Mutating a minibinder against an ESAT-6-like protein

The target is an ESAT-6-like protein from Thermomonosporaceae: MAPQSAVDRAAMAQAAQDIEQSANAIRGMQNQLASAKDQLRSHWEGDASMAFEAVFNRFNEDFSRVLKALDGMHESLVQTRITYEAREEAAQQSVNRVQALLNG

The starting binder has 92 residues: MSLEEKLEEYAKEISEDVDLAIDIIKNVDYDDEEELKIAEKAADLLVEKLYNVNKYFGKFVSSDSEEEVKEKIKEAKKVREKIRKKIEELIS

Modelled complex:
């Protein structure tokens, strides 16, 4: 069923795009968090500043783990799409070959 | 552990770190104008980052986890408002 196959490809493409957008946004947040941490440290001394820095470091570790998981999901989807497209090309080449034999 | 289960676990860890951040912000010296200004900047960042986490990460976690983030955004906003009000009182 061609409509079902086309829907599967569209869904995979959308999922990969969503993952990429989310990963890029999270990388941006890591950069902004690092900058905010540096600014806080330079203007605020004492125990409160050290506690804030510890929290920001924990957030950075949290985001890094999320990014690694998202990268794994994205790679899996990309590999699945490559395999699916190769099967589509092989099927089309088989159809083209049969058509040429019938016409020739 | 599946990637979905890992993402739920990471959402829980982020939620715990948010609670810690809110607690630290709430416990700054309310008589120290400089600490209040820094805490206000930290609260602003927390609100902005929680909103973005919910927008970009929330689709990969359960609805319960997504709703928990929304509740923490509300709490962070309340803390920010309290700080802003106190800053206004100190400079008036």
């Amino acid at each position: 069923m061609a409509p079902q196959s086309a829907v599967d490809r569209a869904a995979m493409a959308q999922a990969a795009q969503d993952i990429e957008q989310s990963a890029n946004a999270i990388r941006g947040m890591q950069n902004q968090l690092a900058s905010a941490k540096d600014q806080l440290r330079s203007h605020w001394e004492g125990d409160a500043s050290m506690a804030f820095e510890a929290v920001f470091n924990r957030f950075n570790e949290d985001f890094s783990r999320v990014l690694k998981a998202l990268d794994g999901m994205h790679e899996s989807l990309v590999q699945t799409r490559i395999t699916y497209e190769a099967r589509e090309e092989a099927a089309q080449q088989s159809v083209n070959r049969v058509q040429a034999l019938l016409n020739g | 552990m599946s990637l979905e289960e890992k993402l739920e676990e990471y959402a829980k860890e982020i939620s715990e770190d948010v609670d810690l951040a809110i607690d630290i912000i709430k416990n700054v010296d309310y008589d120290d104008e400089e600490e209040l200004k820094i805490a206000e900047k930290a609260a602003d960042l927390l609100v902005e980052k929680l909103y973005n986490v919910n927008k970009y990460f929330g689709k990969f976690v359960s609805s319960d986890s997504e709703e928990e983030v929304k509740e923490k955004i509300k709490e962070a906003k309340k803390v920010r408002e309290k700080i802003r009000k106190k800053i206004e009182e100190l400079i008036s």

The site is a long, mostly helical surface. Target Phe52, Phe56, Phe59 and Phe63 form its hydrophobic middle, flanked by the charged Arg58, Asp62 and Arg65. Binder helix 1 runs along the target from Met73 to Ala51, and helix 2 returns from target Trp44, in a loop, past Met29 to Ile19. All structures and outcomes here are computed predictions, plausible but untested by experiment.

1. I14L+D17L is predicted to weaken binding greatly relative to the starting design, our first incumbent. On binder helix 1, Ile14 rests against target Asp62 and Phe63, while Asp17 forms a salt bridge with target Arg58. The variant cannot be placed reliably, but leucine cannot make that bridge, which may be part of the cost.

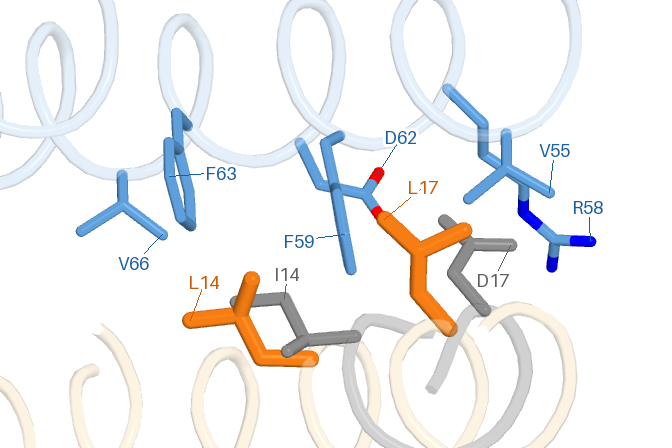
I14L+D17L near target Arg58, Phe59, Asp62 and Phe63, with old side chains gray, new ones orange and target residues blue. Each close-up shows one of several predicted models, with close polar atoms joined by dashes; the text counts only contacts that most of the models share.

2. I14K+V53L is predicted to bind much more weakly. Binder Ile14 and Val53 converge on target Phe63 from different helices. The new arrangement is uncertain, though a charge beside that ring, or extra bulk on helix 2, could disrupt the packing.

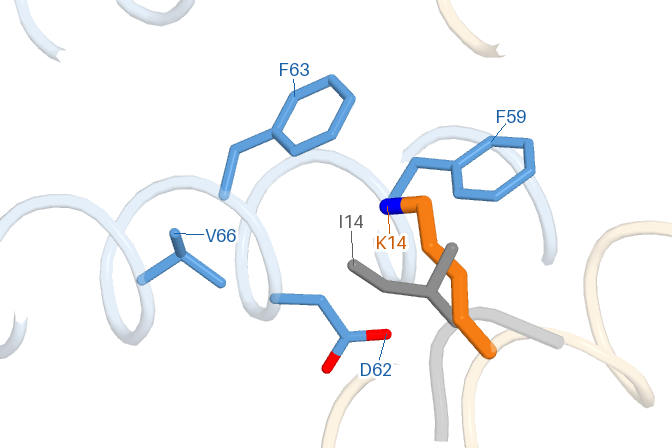
I14K beside target Phe59, Asp62, Phe63 and Val66.

3. I14V+K49N is predicted to diminish binding. Valine trims the binder side chain facing target Phe63, and asparagine shortens the one that lies against target Met29 and hydrogen-bonds to Gln32. Both may fall short of their partners, although there is no dependable model to check.

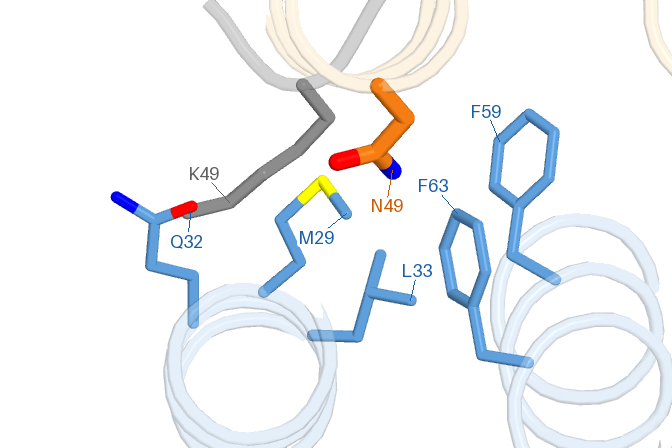
K49N with target Met29, Gln32 and Leu33.

4. With D17E+K59Q, predicted binding weakens sharply. Binder Lys59, on helix 2, only grazes target Asp18 and Ser22. Binder Asp17 pairs with target Arg58 but also sits near the like-charged Asp62, so a longer acid might upset that balance. Where it would settle is unresolved.

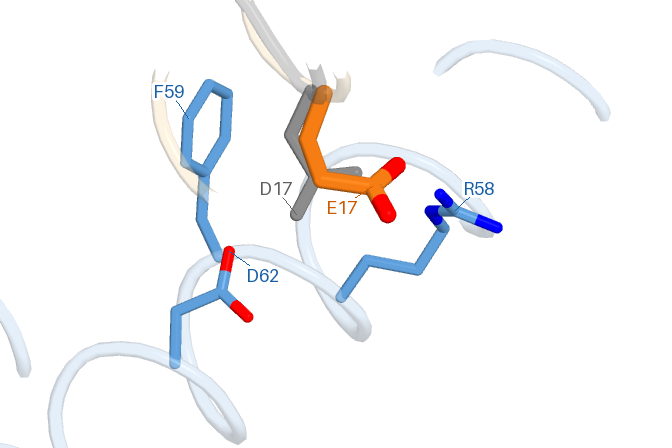
D17E, overlaid on the earlier pose, near target Arg58, Phe59 and Asp62.

5. D17E+K59H is also predicted to bind far more weakly, with no trustworthy placement. The shared glutamate suggests that the bridge to target Arg58 depends on length as well as charge. However, both rounds also remove binder Lys59, so neither isolates the cause.

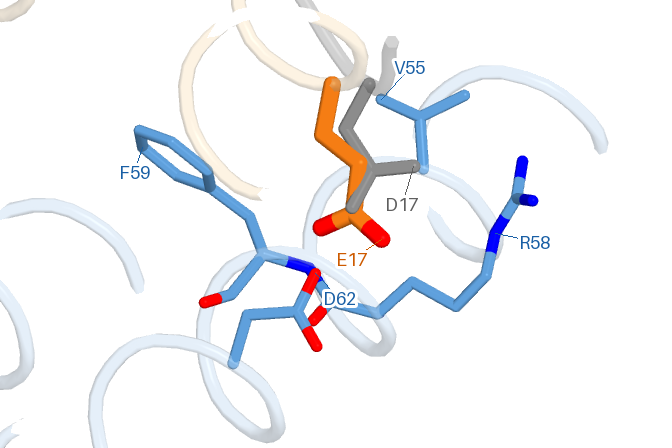
D17E among target Val55, Arg58, Phe59 and Asp62.

6. I24S+E34F is predicted to diminish binding severely. Binder Ile24 covers target Ala51 and Phe52, whereas Glu34, on helix 2, hardly reaches target His43. A small, polar serine would probably leave the hydrophobic patch exposed; the new phenylalanine's role is unclear.

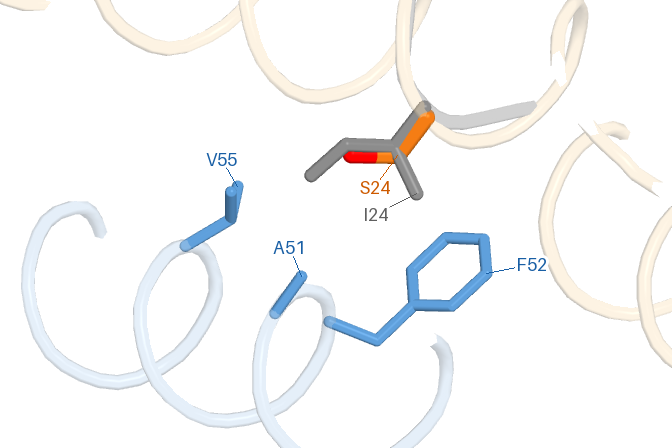
I24S, superimposed on the earlier pose, with target Ala51, Phe52 and Val55.

7. The I25D+Y56S variant is predicted to bind more weakly. Binder Ile25 touches target Phe52, and binder Tyr56 lies over target Ser22 and Ala25, with a backbone hydrogen bond to Ser22. Placing an acid against a phenyl ring and removing the tyrosine's broad surface are both plausible penalties.

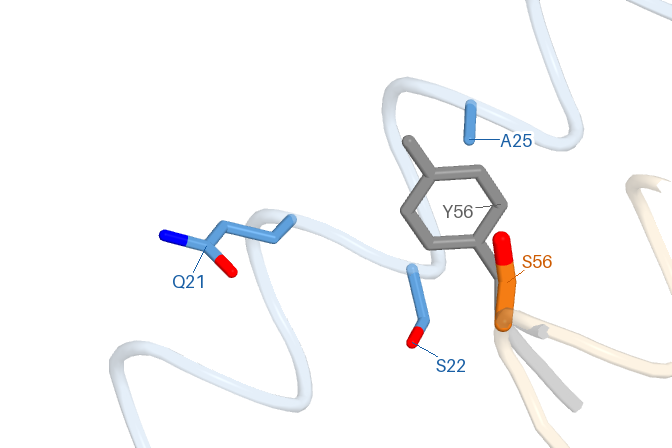
Y56S, laid onto the earlier pose, near target Gln21, Ser22 and Ala25.

8. E13W+F60I is predicted to weaken binding substantially. Binder Glu13 forms a salt bridge with target Arg65 close to Asp62, while binder Phe60 spans target Ile19, Ser22 and Leu70. Isoleucine may underfill that space, or tryptophan may fit poorly; without a credible complex, either remains possible.

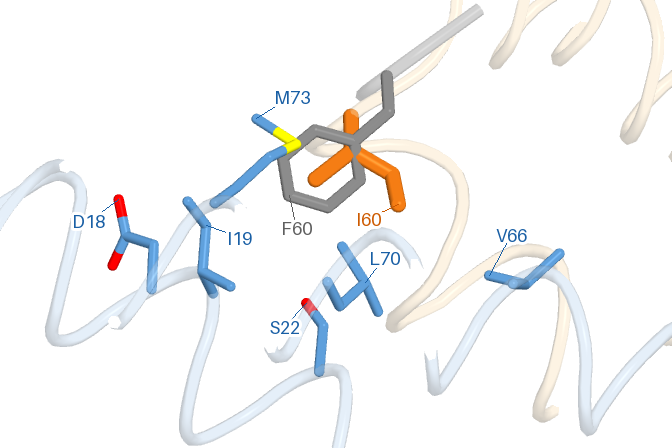
F60I facing target Ile19, Ser22, Leu70 and Met73.

9. L3G+I38L leaves predicted binding essentially unchanged, and the incumbent stays. Binder Leu3 contacts target Ala69, Gly72 and Met73, whereas glycine merely brushes Met73. Binder Leu38 keeps the isoleucine's contact with target Trp44, and binder Leu7 picks up target Val66. The Leu3 side chain seems dispensable, unless these other changes compensate.

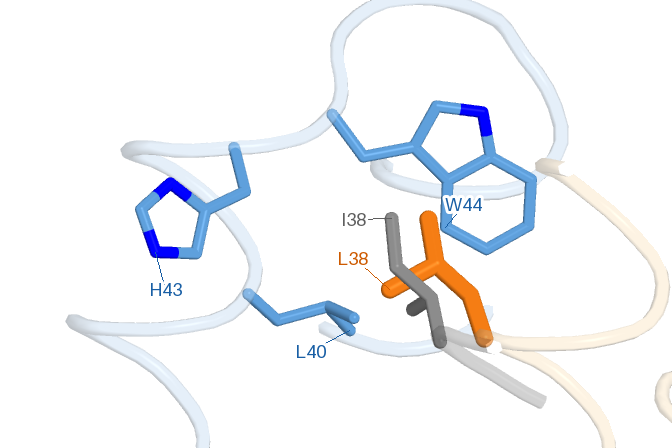
I38L next to target Leu40, His43 and Trp44.

10. L3H+L7W is predicted to weaken binding. Both binder leucines lie against target Ala69 and Met73, and their replacements cannot be located with confidence. Since glycine is tolerated at position 3, crowding by the larger rings seems likelier than a need for Leu3 itself.

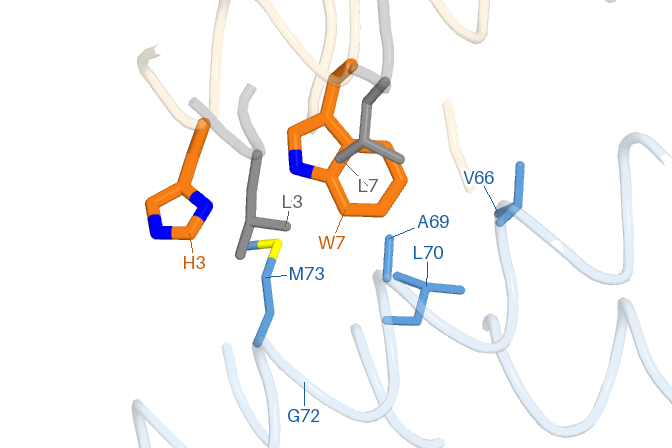
L3H+L7W along target Val66, Ala69, Leu70 and Met73.

11. For E34R+Y56L, the prediction is weaker binding. Arginine reverses a peripheral binder charge near target His43, and leucine replaces the ring over target Ser22 and Ala25. Hydrophobicity alone may not substitute for a flat aromatic there, though the charge reversal could also matter.

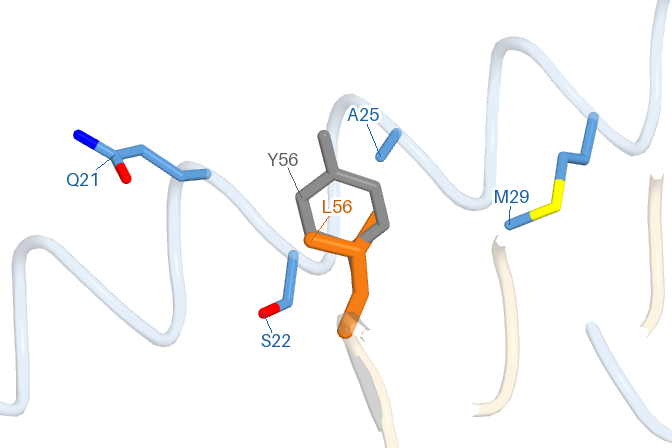
Y56L beside target Ser22, Ala25 and Met29.

12. E13F+K41I is predicted to boost binding greatly, and becomes the incumbent. Binder Phe13 gives up the salt bridge and instead lies against target Arg65, removing an acid from beside target Asp62. Added packing and reduced repulsion may outweigh the lost ion pair. Binder position 41 makes no persistent target contact before or after, but an indirect contribution cannot be excluded.

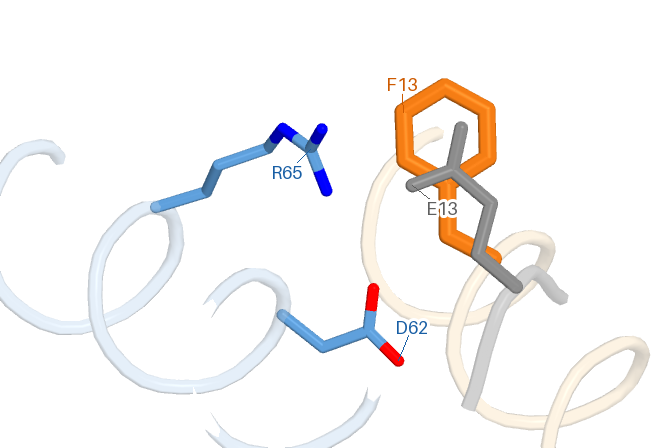
E13F with target Asp62 and Arg65.

13. Against this incumbent, A21M+E35R is predicted to bind much more weakly. Binder Ala21 sits at the edge of contact with target Phe52, Val55 and Phe59, and binder Glu35 touches target Ala48. No reliable complex emerges, but the gap at position 21 may be too tight for methionine.

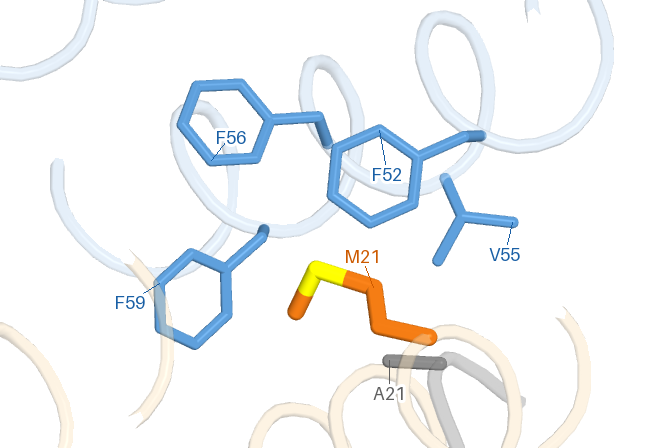
A21M facing target Phe52, Val55, Phe56 and Phe59.

14. F13H+I25K is predicted to diminish binding sharply. Histidine offers target Arg65 a smaller, more polar ring, and lysine puts a charge where binder Ile25 meets target Phe52. Together with round 7, this suggests that position 25 dislikes either charge, although neither is tested alone.

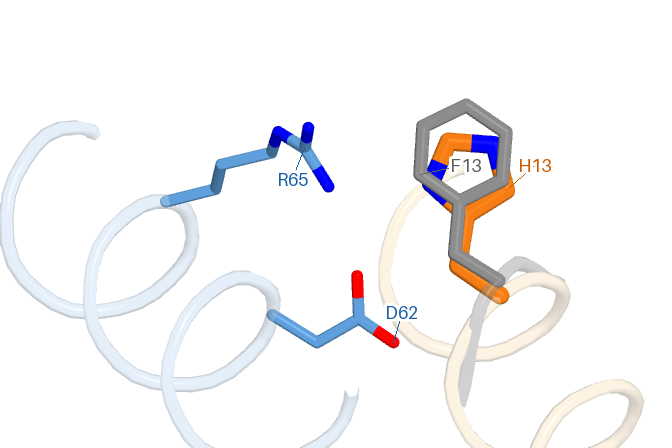
F13H near target Asp62 and Arg65.

15. With E35M+L46A, binding is predicted to weaken greatly. Binder Glu35 rests on target Ala48, and binder Leu46 now only skims target Phe59. These modest contacts do not explain so large a loss; perhaps Leu46 also supports the binder's own fold.

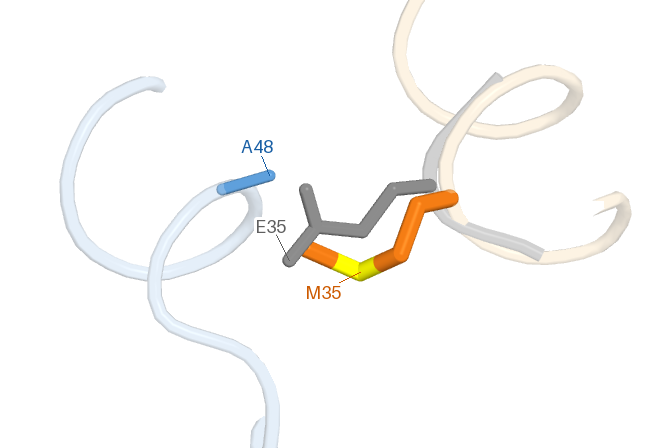
E35M, overlaid on the earlier pose, beside target Ala48.

16. L3F+F60A is predicted to bind far more weakly. In the incumbent, binder Phe60 reaches target Ile19, Ser22, Leu70 and Met73, a spread alanine could hardly cover. That echoes round 8, though a new ring at binder position 3 might also crowd target Ala69 and Gly72.

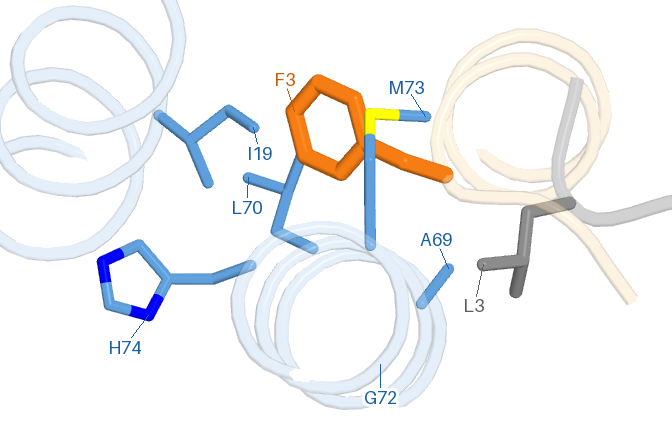
L3F, superimposed on the earlier pose, near target Ala69, Gly72 and Met73.

17. L7E+Y56M is predicted to weaken binding severely. Binder Leu7 sits among target Val66, Ala69 and Leu70, probably a poor environment for a carboxylate. Methionine also removes the binder's ring over target Ser22 and Ala25, and the two costs cannot be separated.

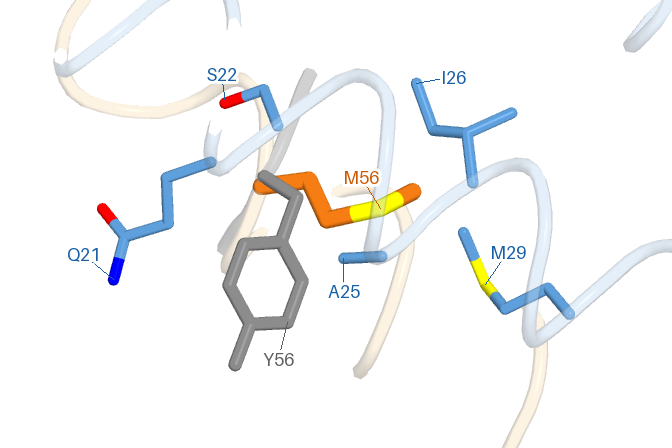
Y56M, laid onto the earlier pose, with target Ser22, Ala25 and Met29.

18. I24L+K49I is predicted to strengthen binding, and both mutations are carried forward. Binder Leu24 retains target Ala51 and Phe52 and adds Val55. Binder Ile49 loses the lysine's hydrogen bond to target Gln32 but keeps Met29 and Leu33 and reaches Phe59 and Phe63. Elsewhere, binder Val28, Ile38 and Ile41 gain target Phe52, Ser49 and Gln39 respectively, while binder Leu7 loses target Leu70. Fuller burial of the hydrophobic middle is a likely explanation, with either mutation possibly contributing.

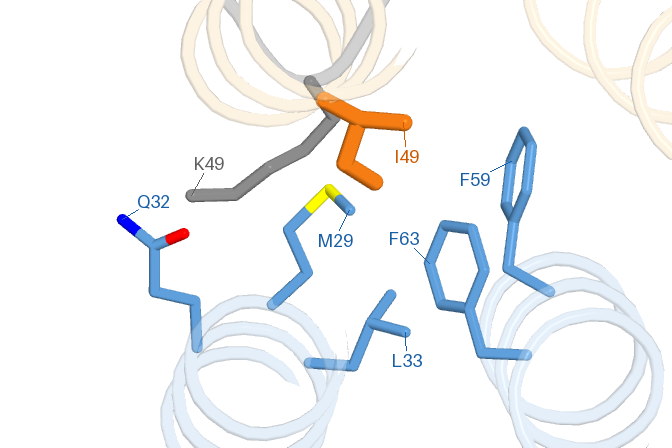
K49I among target Met29, Gln32, Leu33, Phe59 and Phe63.

19. E35D+A42Q is predicted to bind much more weakly than the new incumbent, and is not kept. Binder Ala42 fits against target Phe52 and Phe56, where glutamine is probably too large and polar. Aspartate also shortens the binder side chain touching target Ala48. The variant's own contacts remain uncertain.

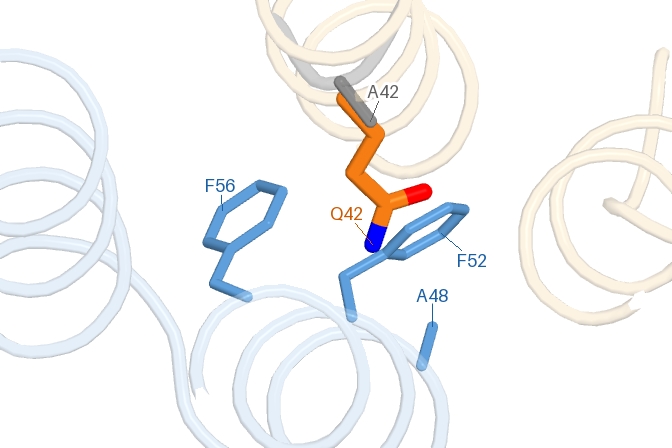
A42Q, overlaid on the earlier pose, near target Ala48, Phe52 and Phe56.

The best design carries E13F+I24L+K41I+K49I and is predicted to bind far more tightly than the start: MSLEEKLEEYAKFISEDVDLAIDLIKNVDYDDEEELKIAEIAADLLVEILYNVNKYFGKFVSSDSEEEVKEKIKEAKKVREKIRKKIEELIS

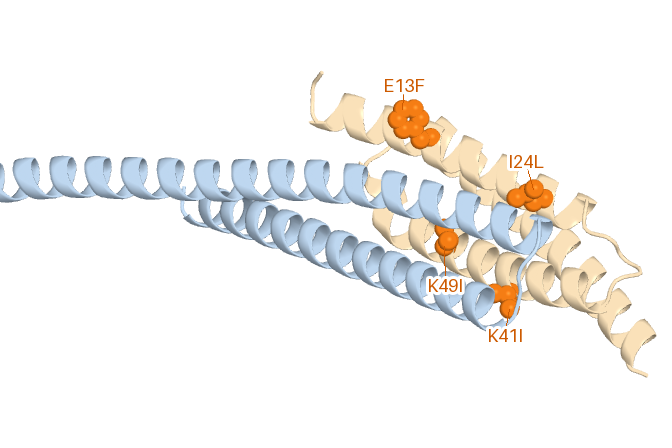
The final complex, with the target pale blue, the binder pale orange and side chains that differ from the start as orange spheres.

The predictions favor a binder that covers the target's row of phenylalanines with closely fitted nonpolar side chains, although paired mutations make each positional preference an inference. In the middle, binder Ile14, Val18, Leu46, Ile49 and Val53 surround target Phe59 and Phe63, while binder Leu24 and Ile25 cover target Phe52. Alanine appears to suit binder positions 21 and 42, where room looks limited. At one end, target Trp44 accepts isoleucine or leucine at binder position 38, with Ile41 alongside. At the other, the predictions favor aromatic rings at binder positions 56 and 60 and leucine at 7, while position 3 can be small.

Along the charged flank, they favor binder Phe13 against target Arg65 and the short Asp17 paired with target Arg58. The changes to avoid appear to be charges at binder positions 7, 14 and 25, a small polar residue at 24, added bulk at 21 and 42, and loss of the rings at 56 and 60. Even conservative swaps at 14 and 17 deserve caution, since every variant carrying one is predicted to bind more weakly.